# Mutating a nanobody against phosphoribosylpyrophosphate synthetase

The target was phosphoribosylpyrophosphate synthetase from Flavobacteriaceae.

Target sequence: MNYDTLSEAVTDLQKRGYIEDHNLQSDCIECKSLDYKMYIDQFEIDEMHRFEGASNPDDSSILFAISSDSFKLKGLLVDAYGAYADPLNIEMIQKLKYKALS

Starting nanobody sequence: QVQLQESGGGLVQPGGSLRLSCAASGRTFSIVAASWFRQAPGKEREFVAVARWVGDDTFYADSVQGRFTVSRDDAKNTVYLQMNSLKPEDTAVYYCAILVKDSRGDLNVYWGQGTQVTVSA

The predicted pose of the binder on its target:
């Protein structure tokens, strides 16, 4: 599924059941509202989408649709991508991209 | 560490009912979700049902929808699978899997040993 904007993607994925919000950490993803963490082997990446900033292409975002099929947990992870990516998260972002393309 | 004890399996005639139990015990933990899977001889393990504490909802495989009901007893840390209108196709080893959160927020999956359900005349 190709989306024109991040907002469009988030809205559509939430309608498809990806309702939990995750934050990236250096070695895991975290859902603060439900107070859990998942490590790379504990979830699948169902979709990956990239979006560039409207006025500055260095303001890119990456969106992952994440699931644990065994327990029907589904949610999203959005993070900065490109020049403004947090260096502490770079290794984890590379692992997520590799997982999504495999 | 968490240990799971499954029970309630057995031999039953077509159209009959069974209730499976999966009791979790061990050190301090919080259950996030509990799932039932089944595996018939020579087949891959397949999803049956899930009860989620997050969102407080349930989901079922199409093959069991309307016949099976998953429920829980939070005081006993126990998950149940009520199986009604059983068919020979439901014959399998049934496994529970429980997703727990430890005190650091890390999720861990624990699997039961399995309980045999046989549906035969």
């Amino acid at each position: 599924m190709n989306y024109d904007t991040l907002s469009e993607a988030v809205t559509d994925l939430q309608k498809r059941g990806y309702i939990e919000d995750h934050n990236l950490q250096s070695d895991c993803i975290e859902c603060k509202s439900l107070d859990y963490k998942m490590y790379i082997d504990q979830f699948e990446i169902d979709e990956m989408h990239r979006f560039e900033g409207a006025s500055n292409p260095d303001d890119s975002s990456i969106l992952f649709a994440i699931s644990s099929d065994s327990f029907k947990l589904k949610g999203l992870l959005v993070d900065a991508y490109g020049a403004y990516a947090d260096p502490l998260n770079i290794e984890m972002i590379q692992k997520l991209k590799y997982k999504a393309l495999s | 560490q968490v240990q799971l004890q499954e029970s309630g399996g057995g031999l039953v005639q077509p159209g009959g009912s069974l209730r499976l139990s999966c009791a979790a015990s061990g050190r301090t933990f919080s259950i996030v979700a509990a799932s039932w899977f089944r595996q018939a001889p020579g087949k891959e393990r397949e999803f049956v049902a899930v009860a989620r504490w997050v969102g407080d909802d349930t989901f079922y495989a199409d093959s069991v929808q309307g016949r099976f009901t998953v429920s829980r007893d939070d005081a006993k840390n126990t998950v149940y699978l009520q199986m009604n209108s059983l068919k020979p196709e439901d014959t399998a080893v049934y496994y529970c899997a429980i997703l727990v959160k430890d005190s650091r927020g890390d999720l861990n999956v624990y699997w039961g040993q399995g309980t045999q359900v046989t549906v035969s005349a």

Every structure and binding effect described here was predicted by computation rather than measured.

## Variant 1: V109L

The first mutation put leucine in place of Val109 in the nanobody's CDR3 loop (residues are numbered sequentially along each chain). The starting design had no reliable placement on the target, so no contacts could be assigned to the valine.

V109L was predicted to be deleterious, and the starting design remained the parent sequence, the best design so far and the basis for the next mutation. The variant could not be placed reliably either, which left the result without a structural explanation.

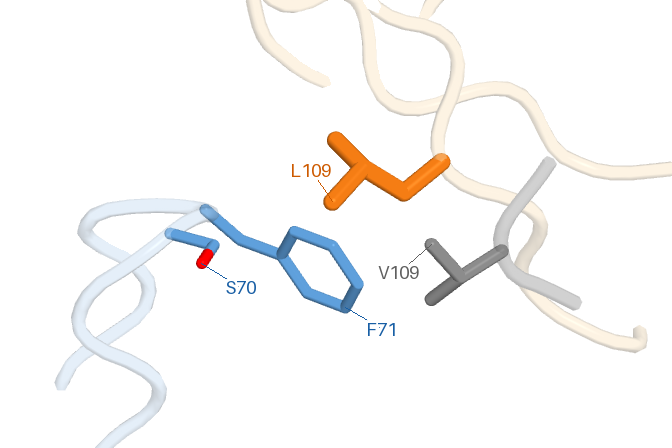
V109L is shown with target Ser70 and Phe71, with the old side chain in gray, the new one in orange and target residues in blue. Here and below, any dashes link polar atoms that lie close in one sampled model; the text follows the consensus of the predictions, so the two can differ.

## Variant 2: L107V

Leu107 of CDR3, whose partners were likewise unknown, was shortened to valine. The result was a predicted loss, and leucine was kept. Valine has less reach and branches closer to the backbone, but with the binding mode still uncertain, neither property could be tied to the outcome.

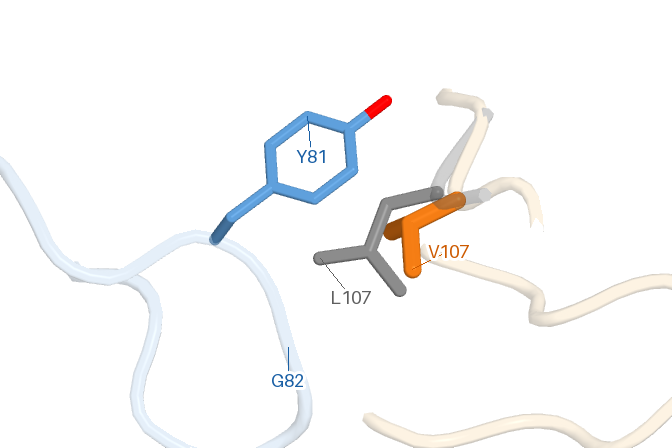
L107V is shown with target Tyr81 and Gly82, with the parent overlaid on the variant's pose.

## Variant 3: V109P

Nanobody Val109, still without defined contacts, was changed to proline, whose ring restricts the backbone. This mutation was predicted to be deleterious and was set aside. No trustworthy complex emerged to show why.

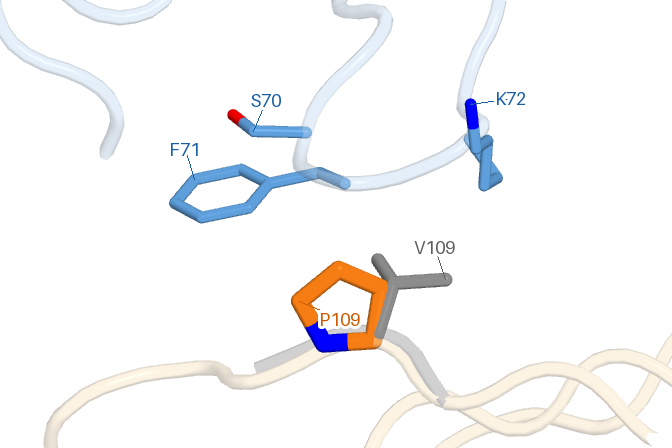
V109P is shown with target Ser70, Phe71 and Lys72, with the parent overlaid on the variant's pose.

## Variant 4: K101E

K101E reversed the charge of Lys101, a CDR3 residue with no established partner. A predicted loss followed, so the lysine stayed. The nanobody's position remained unresolved, and the effect could not be traced to any particular charge on the target.

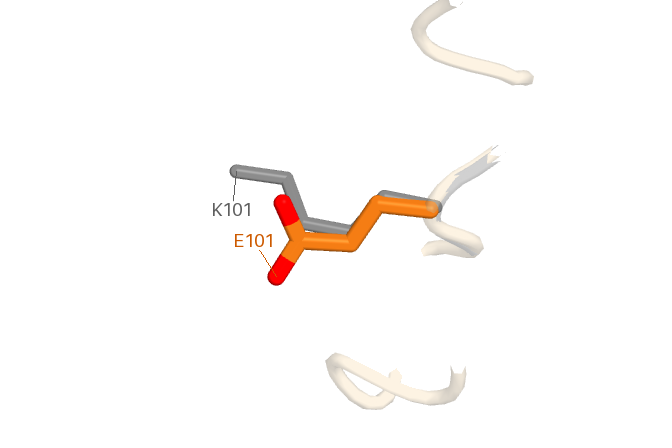
K101E is shown with the parent overlaid on the variant's pose and no target residue near enough to draw.

## Variant 5: N108R

Asn108 of CDR3, also lacking assignable contacts, became a longer, positively charged arginine. The mutation was predicted to be neutral, and the parent sequence was unchanged. The added charge did not settle the nanobody on a site.

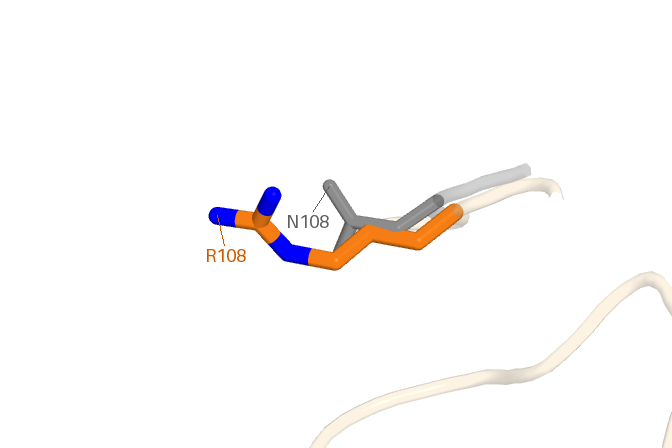
N108R is shown with no target residue near enough to draw.

## Variant 6: I98E

Near the base of CDR3, Ile98 was replaced by glutamate; what the isoleucine touched was unknown. I98E gave a predicted loss and was discarded. A charge can be costly at a formerly hydrophobic position, although the modelled complex was too uncertain to test that idea.

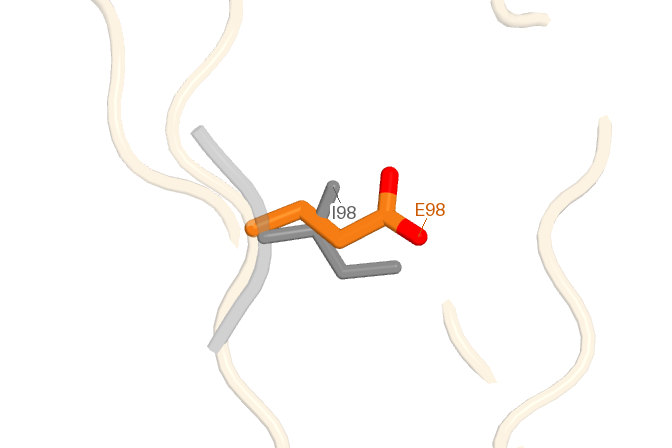
I98E is shown with the parent overlaid on the variant's pose and no target residue within drawing range.

## Variant 7: D106Y

Asp106, a small acidic CDR3 residue with no defined contacts, was exchanged for tyrosine. The mutation was predicted to be beneficial, and this variant became the parent sequence.

The nanobody now had a credible placement, with Tyr106 lying against target Cys28, Lys37 and Tyr39. A cysteine, the hydrocarbon stem of a lysine and an aromatic ring offer a largely nonpolar surface, which probably suited the broad face of tyrosine better than a short, strongly hydrated carboxylate.

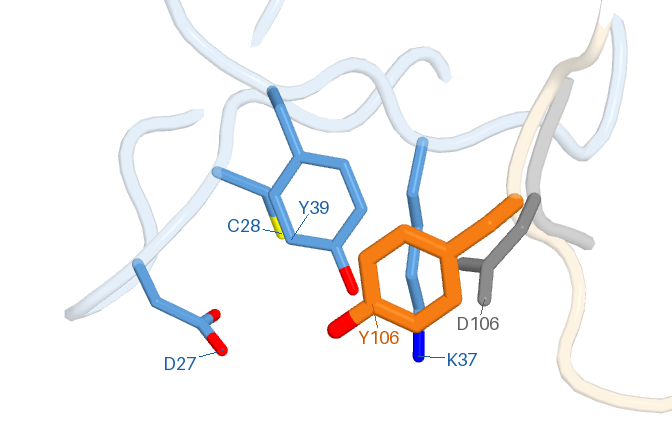
D106Y is shown with target Asp27, Cys28, Lys37 and Tyr39.

## Variant 8: R52Y

Tyrosine was next introduced in CDR2 at Arg52, which only grazed target Phe71, Lys72 and Leu73. The outcome was a large predicted loss, and arginine was retained.

With Tyr52, the complex was no longer well defined. The arginine's light contacts did not account for so large an effect, though a rigid ring may have fitted poorly where a flexible chain could bend alongside the target.

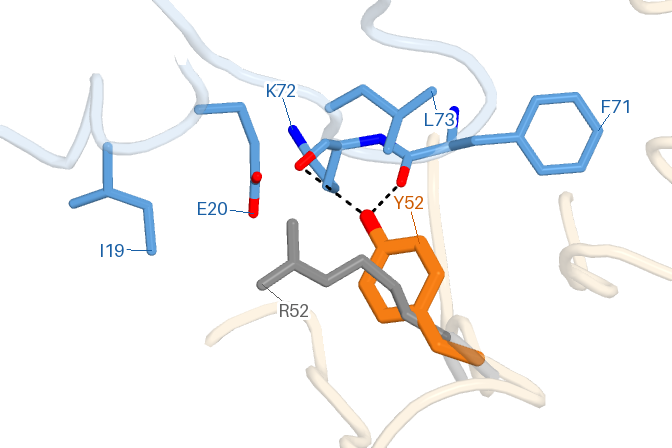
R52Y is shown with target Ile19, Glu20, Phe71, Lys72 and Leu73.

## Variant 9: V54Y

Val54 of CDR2, which rested against target Leu34, was also changed to tyrosine. This brought a predicted gain, and V54Y joined D106Y in the parent sequence.

Tyr54 kept the contact with target Leu34 and reached Leu73 as well. The larger side chain apparently bridged the leucines, covering hydrophobic surface that valine was too short to span.

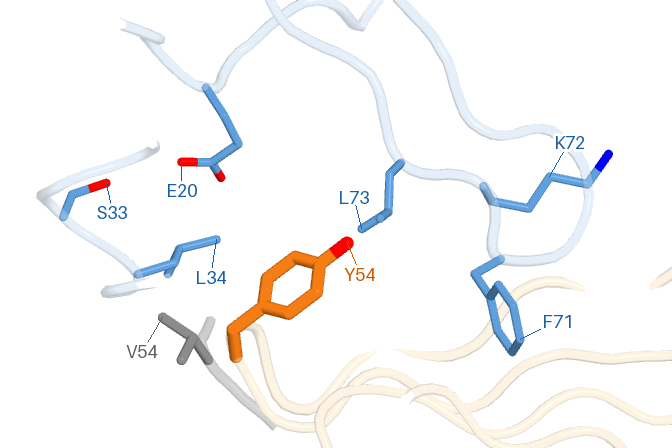
V54Y is shown with target Glu20, Ser33, Leu34, Phe71, Lys72 and Leu73.

## Variant 10: R104P

Proline replaced Arg104, a CDR3 residue in marginal contact with target Lys37 and Tyr39. R104P was predicted to be strongly deleterious and was not carried forward.

The variant lost its reliable placement. Because the arginine had touched so little, the likelier cause lay in the backbone: proline removes the amide hydrogen and limits rotation, which may have distorted the loop that presented nanobody Tyr106.

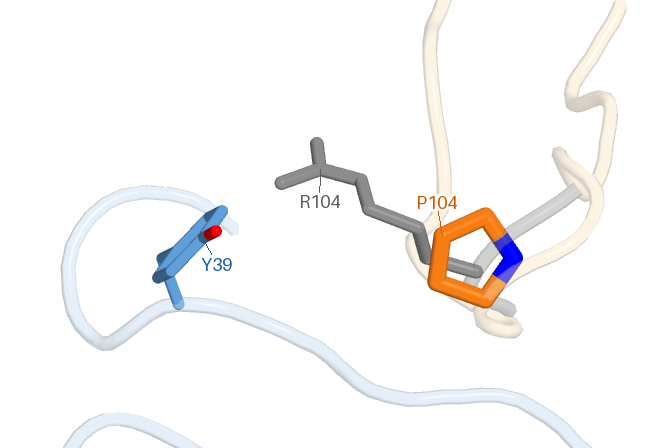
R104P is shown with target Tyr39.

## Variant 11: G55R

Gly55 of CDR2, which made no persistent contact with the target, was mutated to arginine. A large predicted gain made this variant the new parent sequence.

Arg55 lay against target Ile19 and formed a salt bridge with Glu20. Arginine seemed well matched to these neighbors, offering a hydrocarbon stem to the first and a positive tip to the second. A backbone hydrogen bond also appeared between nanobody Arg104 and target Lys37, suggesting that an anchor in CDR2 helped to seat CDR3.

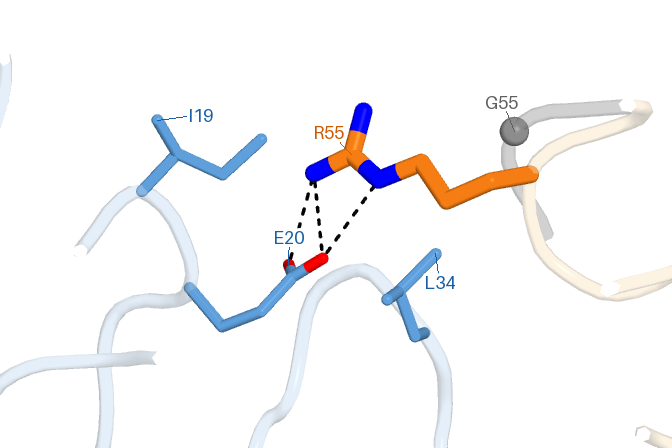
G55R is shown with target Ile19, Glu20 and Leu34.

## Variant 12: S35M

Ser35 of CDR1 hydrogen-bonded to the backbone of target Ser70 and sat against Phe71. Its replacement by methionine was predicted to be strongly deleterious, so the serine stayed.

No dependable complex was obtained with Met35. Methionine lacks the hydroxyl for that hydrogen bond, and its extra length probably crowded the target loop. Adding hydrophobic bulk beside an aromatic ring generally helps only where there is room.

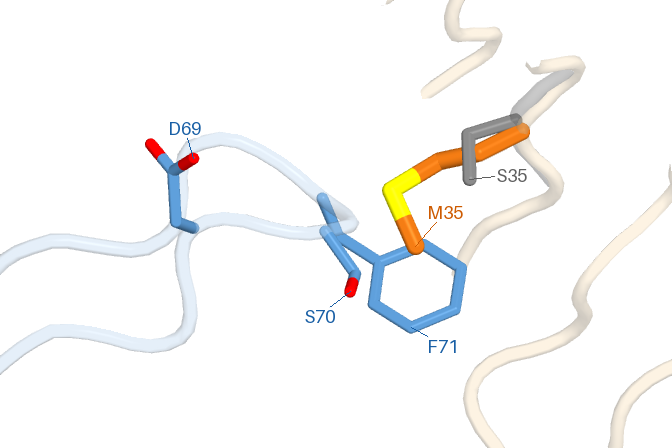
S35M is shown with target Asp69, Ser70 and Phe71, with the variant overlaid on the parent's pose.

## Variant 13: L99I

Leu99 of CDR3, in contact with target Phe71, was changed to its isomer isoleucine. The predicted loss was large, and the parent sequence stood.

Ile99 still touched target Phe71, but nanobody Ala33, Ser35 and Ala97 all lost their packing against that ring. Moving the branch closer to the backbone probably displaced the phenylalanine from the pocket these residues formed. A conservative mutation can thus preserve its own contact while disrupting those around it.

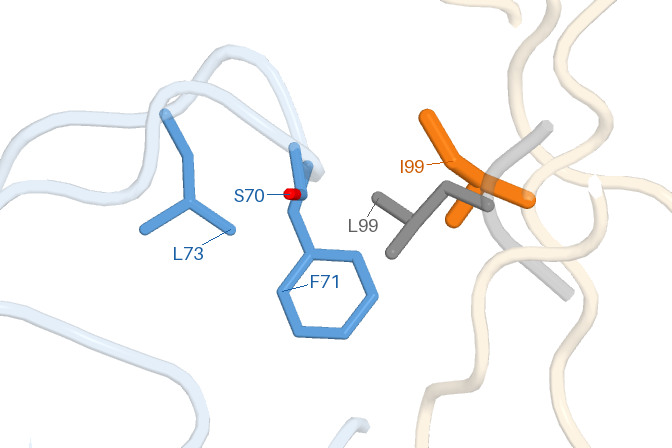
L99I is shown with target Ser70, Phe71 and Leu73.

## Variant 14: V109P

The mutation of variant 3 was repeated in a parent sequence carrying V54Y+G55R+D106Y, where nanobody Val109 lay against target Phe71. Here it was predicted to be beneficial, and it was adopted.

Pro109 contacted target Gln42 as well as Phe71, and nanobody Arg52 settled against target Lys72. Proline may have stiffened CDR3 in a shape that suited the established interface, an advantage unavailable to the poorly placed starting design. The predicted effect of the same mutation therefore depended on the rest of the sequence.

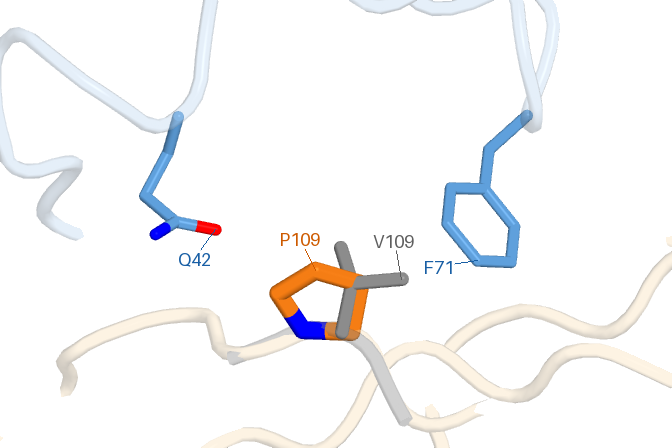
V109P is shown with target Gln42 and Phe71.

## Variant 15: N108R

N108R was also repeated, now that nanobody Asn108 lightly touched target Gln42. Once again the prediction was neutral, and asparagine was kept. Arg108 merely brushed target Tyr39 and Gln42, suggesting a peripheral position where the longer side chain found little to hold.

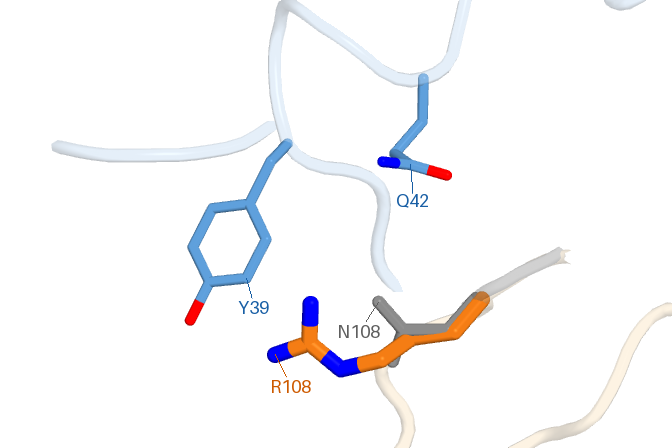
N108R is shown with target Tyr39 and Gln42.

## Variant 16: R55G

Nanobody Arg55, which lay on target Ile19 and paired with Glu20, was returned to glycine. The reversion produced a predicted loss, so arginine remained.

Gly55 had no lasting target contact. Nanobody Arg52 also lost its packing against target Lys72, and nanobody Arg104 its backbone hydrogen bond to target Lys37. A new salt bridge from nanobody Lys101 to target Asp35 apparently did not compensate. Together with variant 11, this suggested that Arg55 supported the interface beyond its immediate neighbors.

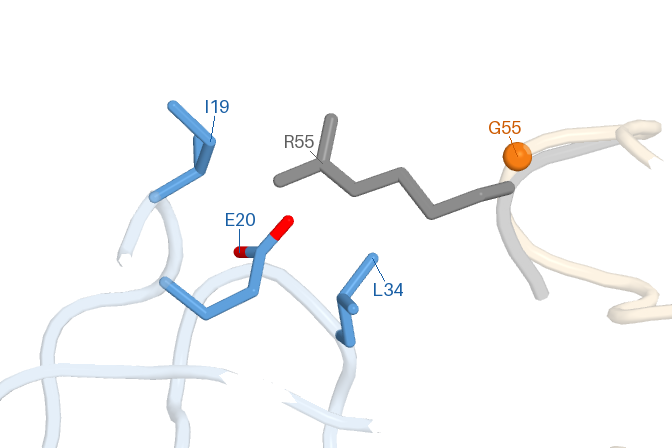
R55G is shown with target Ile19, Glu20 and Leu34.

## Variant 17: I98L

Ile98 of CDR3, in glancing contact with target Phe71, became leucine. Neither a gain nor a loss was predicted, and the parent sequence was retained. Leu98 touched the ring just as lightly, so this position probably lay outside the pocket and could accept either hydrophobic shape, although glutamate had been unfavorable in the starting design.

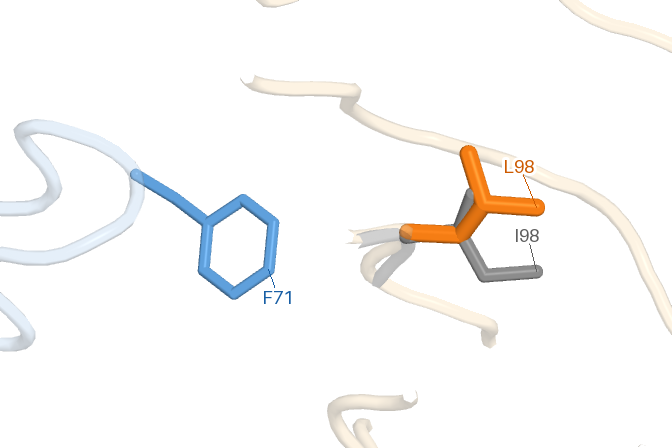
I98L is shown with target Phe71.

## Variant 18: L99H

Histidine was substituted for nanobody Leu99, which lined the pocket around target Phe71. The mutation was predicted to be strongly deleterious and was rejected.

The variant could not be positioned with confidence. A flat, polar imidazole was presumably a poor substitute for leucine in a nonpolar pocket. Taken with L99I, the result suggested that this position depended on leucine's particular shape as well as its hydrophobicity.

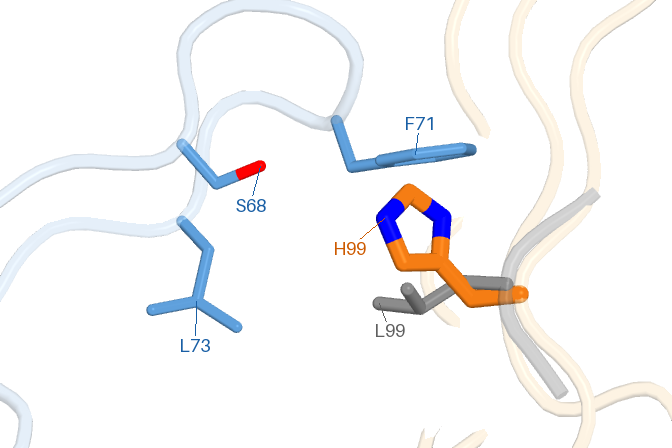
L99H is shown with target Ser68, Phe71 and Leu73, with the variant overlaid on the parent's pose.

## The final design and what the predictions favor

The best design was variant 14, V54Y+G55R+D106Y+V109P, which showed a large predicted gain over the start and a confidently modelled interface.

Final nanobody sequence: QVQLQESGGGLVQPGGSLRLSCAASGRTFSIVAASWFRQAPGKEREFVAVARWYRDDTFYADSVQGRFTVSRDDAKNTVYLQMNSLKPEDTAVYYCAILVKDSRGYLNPYWGQGTQVTVSA

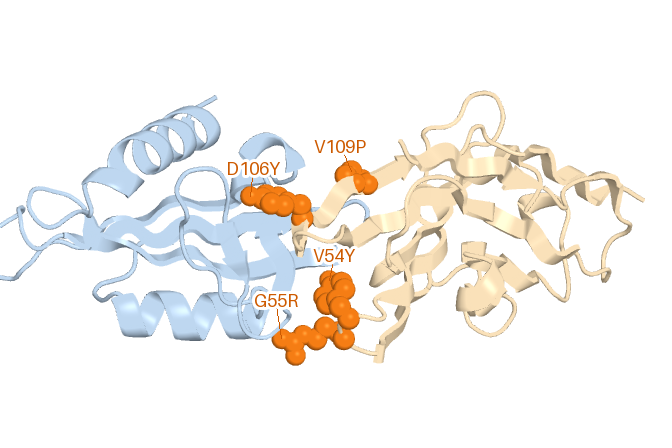
The whole final complex is shown with the target in pale blue, the nanobody in pale orange and side chains that differ from the start as orange spheres.

The predictions favored a close-fitting pocket for target Phe71, built from small nanobody residues (Ala33, Ser35 and Ala97) and nonpolar ones (Val50, Leu99 and Pro109). On either side, nanobody Ser35 and Phe37 held target Ser70, while nanobody Phe47, Val50 and Arg52 held target Lys72. Ser35 and Arg52 each supplied a hydrogen bond to the target backbone.

The target strand from Asp35 to Met38 was met by CDR3. Nanobody Arg104, Gly105 and Leu107 made backbone hydrogen bonds with target Lys37, and the leucine side chain covered target Tyr36 and Met38. Nanobody Lys101 bonded to the backbone of target Asp35 and rested on Tyr36.

Around this core, the predictions favored aromatic side chains at nanobody positions 54 and 106 to cover nonpolar patches, a long positive one at 55 to reach target Glu20, and proline at 109 once the other mutations were present. Arginine at 108 and leucine at 98 offered no advantage. The predictions argued most strongly against added bulk at 35, tyrosine at 52, proline at 104, and a differently branched or polar replacement for Leu99.